# Varying a minibinder against Kribbella arsenate reductase

A proline stands out in the helical site where this minibinder meets arsenate reductase from Kribbella. Its ring and the nearby alanines and leucine offer a nonpolar surface, with glutamines and charged residues around it.

Target sequence: MTDHLAWAPAACTLPTAEQPLRVAEFDQLFADHLRNANRVDPQTLDLTLAAEARDTTADLTARESECCSFFAFTLTEPTDGHFHLRIGVPPTQVAVLDGLADRLPA

Starting binder, 64 residues: SKNFTAAERRQIRLYRMILKYLNQYIAAYERKLRNGEDPKQTKKDLRELYAFRRKIRRKLKAAL

A model of the two together, with the target as the first chain:
Amino acid sequence: MTDHLAWAPAACTLPTAEQPLRVAEFDQLFADHLRNANRVDPQTLDLTLAAEARDTTADLTARESECCSFFAFTLTEPTDGHFHLRIGVPPTQVAVLDGLADRLPA
Amino acid sequence: SKNFTAAERRQIRLYRMILKYLNQYIAAYERKLRNGEDPKQTKKDLRELYAFRRKIRRKLKAAL
Repeated sequence: MTDHLAWAPAACTLPTAEQPLRVAEFDQLFADHLRNANRVDPQTLDLTLAAEARDTTADLTARESECCSFFAFTLTEPTDGHFHLRIGVPPTQVAVLDGLADRLPA
Repeated sequence: SKNFTAAERRQIRLYRMILKYLNQYIAAYERKLRNGEDPKQTKKDLRELYAFRRKIRRKLKAAL
């Protein structure tokens, strides 16, 4: 089992060969546009992103929900040049959220 | 440098990142195959990974 499976567990339907693309898309989004990260609780991660990333974020998270339906993504309307992406998981998927959080830039 | 737009530079960076991660996946799955782990599925996954890597290499070459 590969180390990145913590993000894409067996409950996700994304084919193995597509996983490198999906991880790269999230990594680029965060590297370019992430401004802050707050782990609200073990099941909830709140990300502050630059407003210009909202359409890209909405598209990417919608596609992620299609293959990994346990994610709950909520995007706020932009204010003061930023918006929030709130990421929720059920208790059984906390390790998945840990894996995602571990990829965030320092 | 070449006359890339900001959008083109982002796309080139993305292709390079995808290739980096594809090579990591391929190395991991080649190790699984050497260890005899789930050989039928591992071979299928590797064929798909190699095909996708060829596709991304072509896209990157065309973008440069």

All structures and effects on binding are evaluated by computer, and none is measured.

The proline is target P20, and Y21, L22 and Y25 of the binder's first helix all rest against it. That helix runs along the site from target D32 to T16, while the second helix touches target T16, A17 and L21. Each round mutates the template, meaning the best design so far, and is compared with it.

## The second helix at target A17

Round 1. Introduce L49V and what you get is a decline in predicted binding. Valine still sits against target A17, as leucine does, and binder F52 now reaches that alanine too. The contacts show no obvious loss, though a shorter, beta-branched side chain may fill the space less well or suit the helix less. L49 stays.

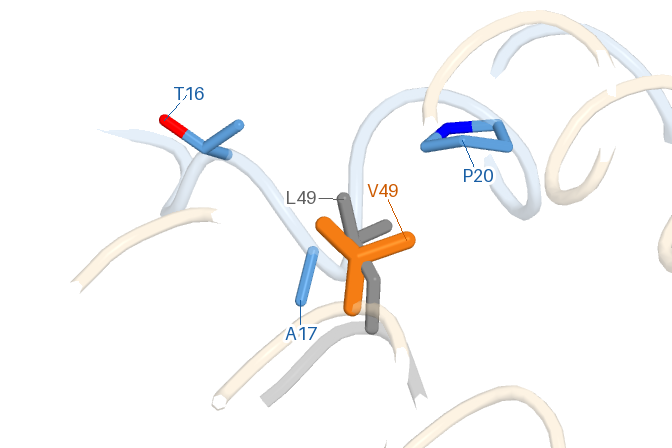
L49V beside target T16, A17 and P20, with the old side chain in gray, the new one in orange and target residues in blue. Only one of the repeated predictions is pictured each time, with dashes for its possible hydrogen bonds; the text goes by what most predictions agree on, which may be fewer bonds.

Round 2. It would seem that E48I leaves predicted affinity for the target much lower. The glutamate only grazes target A17, whereas isoleucine settles against it, and binder D45 loses touch with target T16. The added nonpolar contact may come at the cost of how the second helix sits. The mutation is dropped.

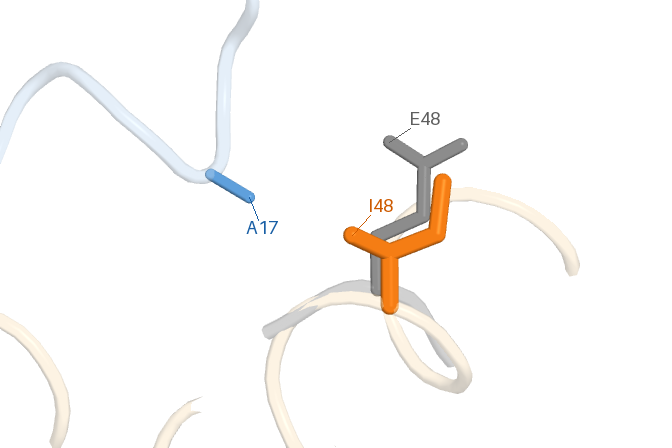
E48I beside target A17.

## The first helix, from target T16 to Q28

Round 3. The short version for Y25I: much worse predicted binding. The tyrosine lies against target T16, Q19 and P20 and hydrogen-bonds to Q19. With isoleucine the binder cannot be placed reliably, so there are no new contacts to read. Losing both the broad ring and its hydroxyl is a plausible cause, and Y25 stays.

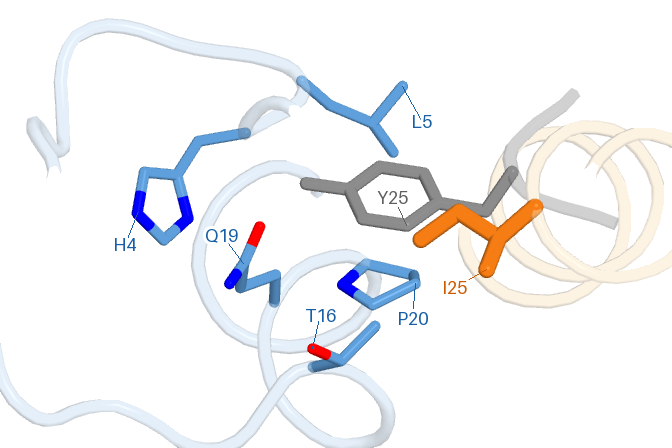
Y25I with target H4, L5, T16, Q19 and P20.

Round 4 tests M17L. Verdict: a predicted gain. Methionine spreads over target A24, D27 and Q28, while leucine touches only A24. Farther along the helix, binder Y25 gains a hydrogen bond to the backbone of target L5. A compact, less flexible side chain may suit the small alanine surface better despite its shorter reach. M17L enters the template.

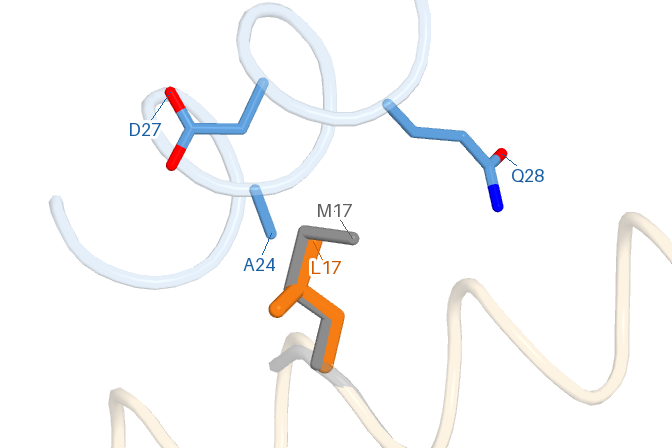
M17L with target A24, D27 and Q28.

Round 5. Predicted binding with L14Q worsens sharply. Leucine covers target A24, E25 and Q28, but glutamine keeps only Q28, and binder Y21 loses a contact with target L5. A polar amide is probably a poor match for the alanine methyl and the carbon stems of its neighbors. The template keeps L14.

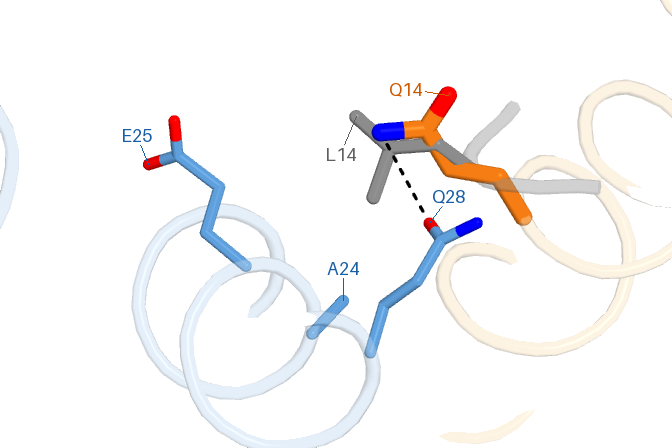
L14Q with target A24, E25 and Q28.

Round 6. Introduce Y25H and the result is a steep decline in modelled binding. Histidine still meets target L5 and P20, but gives up T16, Q19 and both hydrogen bonds, to Q19 and the L5 backbone. Taken with Y25I, this suggests that the position needs the reach and hydroxyl of tyrosine, which is retained.

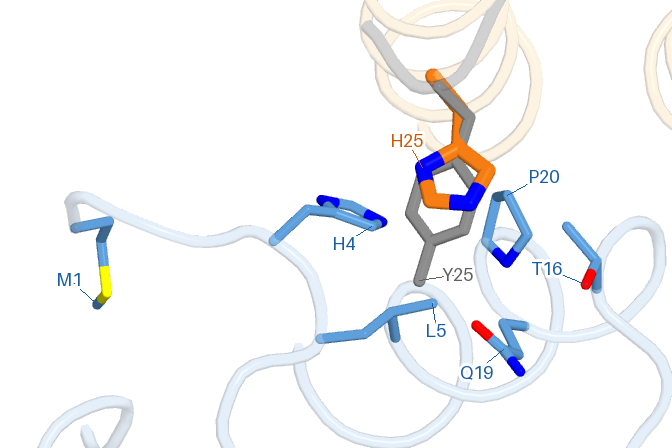
Y25H with target M1, H4, L5, T16, Q19 and P20.

## Around target P20 and the edges of the site

Round 7. It would seem that L49S leaves predicted affinity lower. Serine scarcely reaches target A17, where leucine rests. Target L5 also loses its contact with binder Y21 and its backbone hydrogen bond with Y25. Valine and serine both fall short here, which points to a need for leucine's nonpolar length. L49 stays.

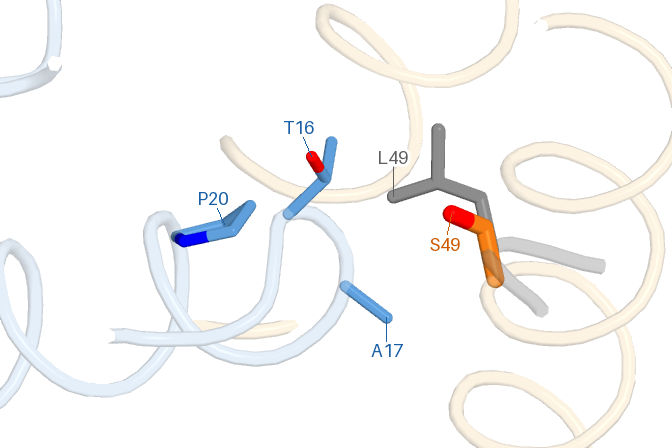
L49S with target T16, A17 and P20.

Round 8. The short version for Y21G: binding is expected to be worse. The tyrosine spans target L5, P20, V23, A24 and D27 and hydrogen-bonds to D27 and R103, whereas glycine merely brushes P20. Binder L14 also lets go of target E25, and Y25 loses its bond to the L5 backbone. New contacts, from binder L17 to target Q28 and binder Q24 to target L5, may soften the loss of the ring. The template keeps Y21.

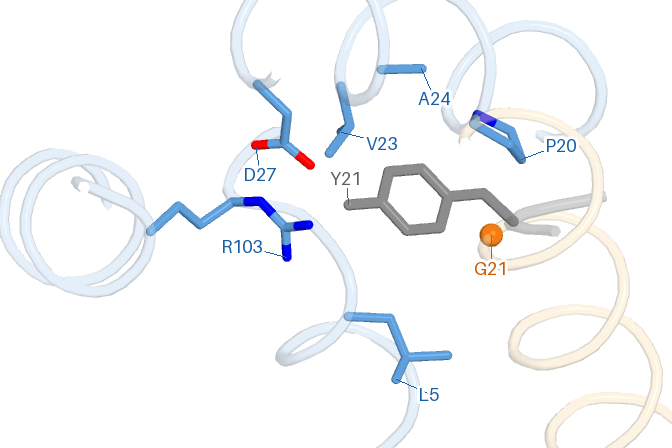
Y21G with target L5, P20, V23, A24, D27 and R103.

Round 9 tests R31L. Verdict: predicted to be about neutral. This first-helix arginine only skims target M1, and leucine finds no lasting partner, so the position appears peripheral. Binder Y21's contact with target L5 and Y25's bond to its backbone both disappear, suggesting that neither matters much. The template is unchanged.

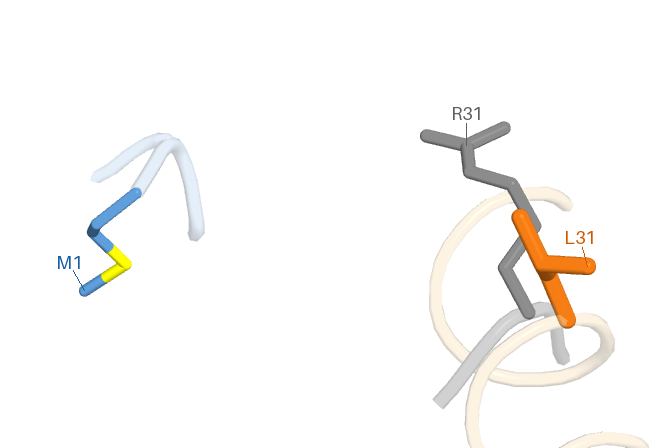
R31L beside target M1.

Round 10. Predicted binding with E48D+A51K improves. On the second helix, aspartate grazes target A17 just as glutamate does, and position 51 has no stable target contact before or after. Binder Y25 loses its bond to the target L5 backbone. These contacts do not explain the gain, and neither mutation can be credited alone. Both enter the template.

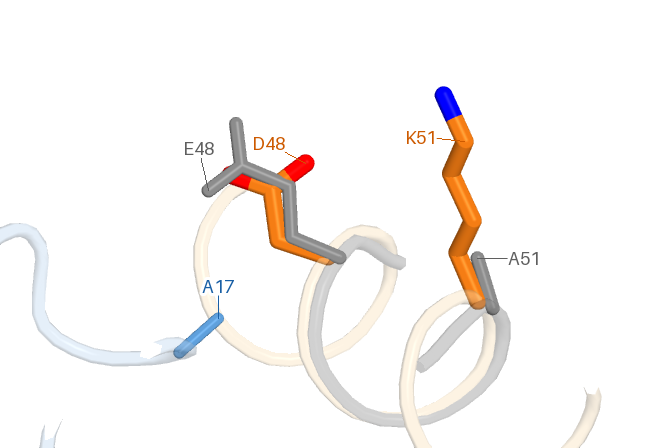
E48D+A51K with target A17.

## The first helix, from target P20 to H33

Round 11. Introduce I18T and what you get is an improvement in predicted binding. Isoleucine touches target L21 and A24, while threonine keeps only L21. Binder L14 now reaches target L21 as well, and binder Y21 leaves target L5. The smaller side chain may give its neighbor L14 room to settle. I18T is carried forward.

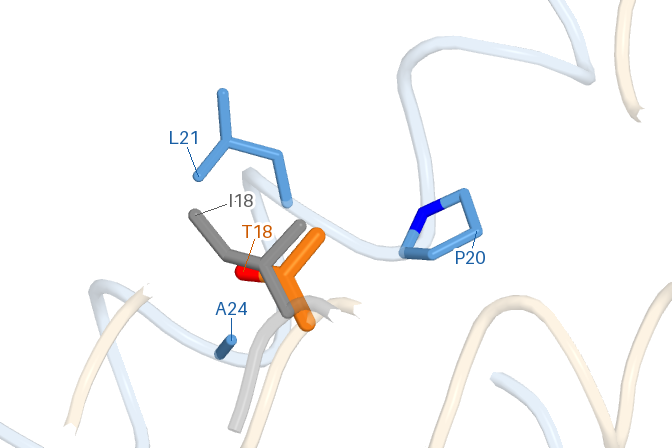
I18T with target P20, L21 and A24.

Round 12. It would seem that L14H leaves computed affinity far lower. Histidine keeps leucine's contacts with target L21, A24 and E25 but loses Q28. Since most partners remain, the trouble may be the fit of a flat, polar ring where an aliphatic side chain sat. L14 stays.

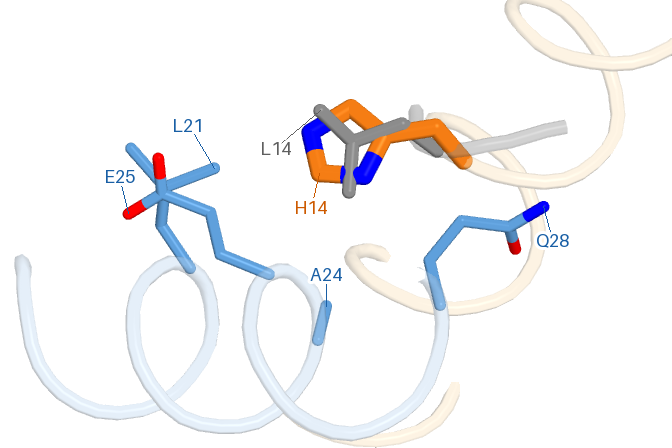
L14H with target L21, A24, E25 and Q28.

Round 13. The short version for R10K: little or no predicted change. The hydrogen bond from this residue's backbone to target Q28 survives, as is reasonable for a bond that needs no particular side chain. Lysine preserves the positive charge and adds a hydrogen bond to target H33, with no evident benefit. The template keeps R10.

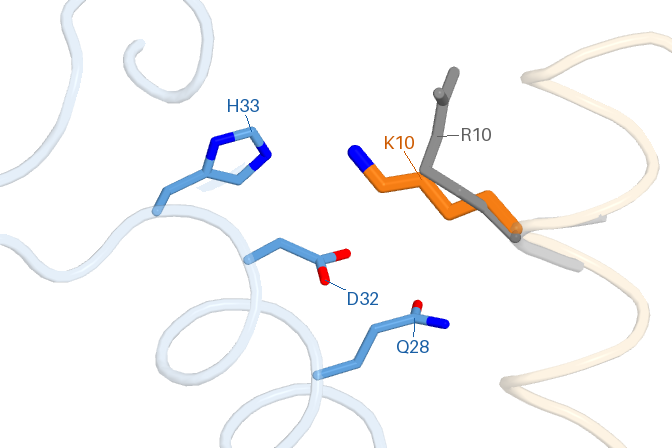
R10K with target Q28, D32 and H33.

Round 14 tests L22R. Verdict: a large predicted loss. Leucine rests on target P20, while the arginine variant yields no trustworthy placement from which to read contacts. A long, charged side chain is presumably ill suited to the nonpolar proline ring. The mutation is dropped.

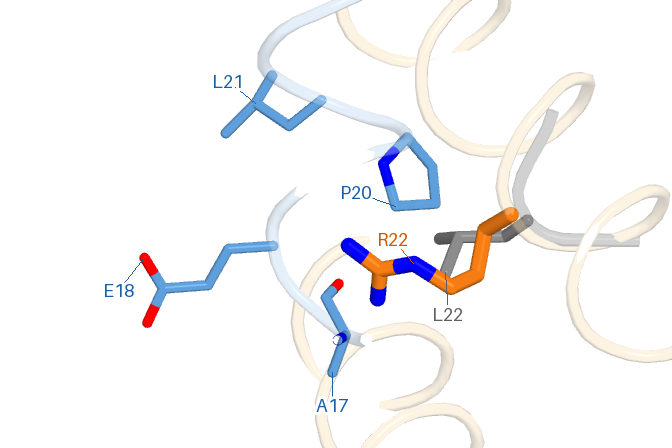
L22R, overlaid on the template's pose, with target A17, E18, P20 and L21.

Round 15. Predicted binding with L14I roughly holds. Of leucine's partners, target L21, A24, E25 and Q28, isoleucine retains only Q28, and binder R10 loses its backbone bond to that residue. In possible compensation, binder T18 gains target P20 and binder Y21 regains target L5. Glutamine also keeps only Q28 yet fares much worse, so aliphatic character may matter more than which residues are touched. The template keeps L14.

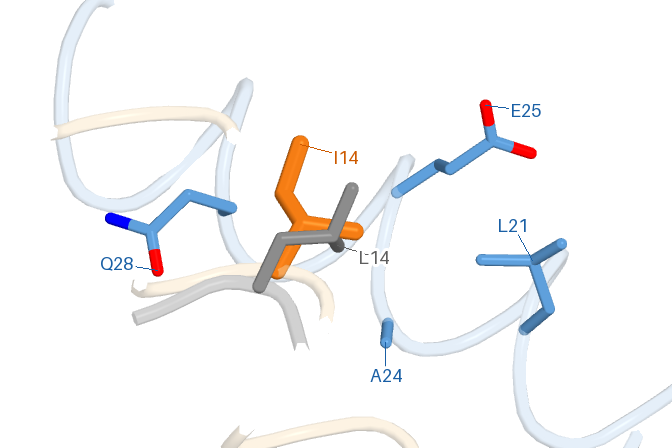
L14I with target L21, A24, E25 and Q28.

Round 16. Introduce L14W and modelled binding falls steeply. Tryptophan still lies against target L21, A24 and E25, and trades packing against Q28 for a backbone hydrogen bond to it. The contacts alone hardly account for so large a drop, but the bulky ring may fit poorly where leucine and isoleucine are accepted. L14 stays.

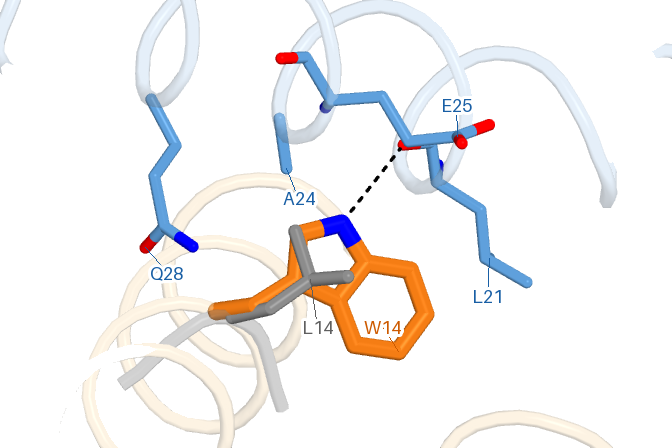
L14W with target L21, A24, E25 and Q28.

## The whole interface

The best design of the series carries M17L+I18T+E48D+A51K. Its predicted binding is far better than that of the starting design, and its interface is modelled with confidence.

Final sequence: SKNFTAAERRQIRLYRLTLKYLNQYIAAYERKLRNGEDPKQTKKDLRDLYKFRRKIRRKLKAAL

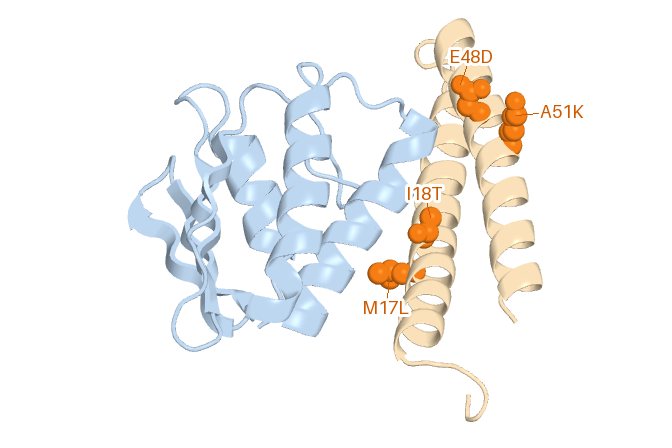
The final complex, with the target in pale blue, the binder in pale orange and side chains that differ from the start as orange spheres.

The predictions favor a first helix that lays nonpolar side chains along target P20, L21 and A24, with two tyrosines adding hydrogen bonds. Binder Y25 covers P20 and bonds to target Q19, while Y21 covers P20, V23 and A24 and bonds to target D27 and R103. Alongside them, the preferred binder residues are leucine at 22, leucine or isoleucine at 14, leucine over methionine at 17 and threonine over isoleucine at 18.

On the second helix, the predictions favor leucine at 49 against target A17, and D48 with K51 as a pair. Binder R13 keeps its salt bridge to target D32, Y29 and D45 meet target T16, and F52 meets target A17 and L21, though none of these binder residues is varied. Lysine at 10 and leucine at 31 are tolerated.

The changes predicted to be most costly, and so the first to avoid, are polar or aromatic side chains at 14, arginine at 22, smaller replacements for Y25 and isoleucine at 48. Removing the ring at 21 or shortening the side chain at 49 is also expected to weaken binding, though less severely.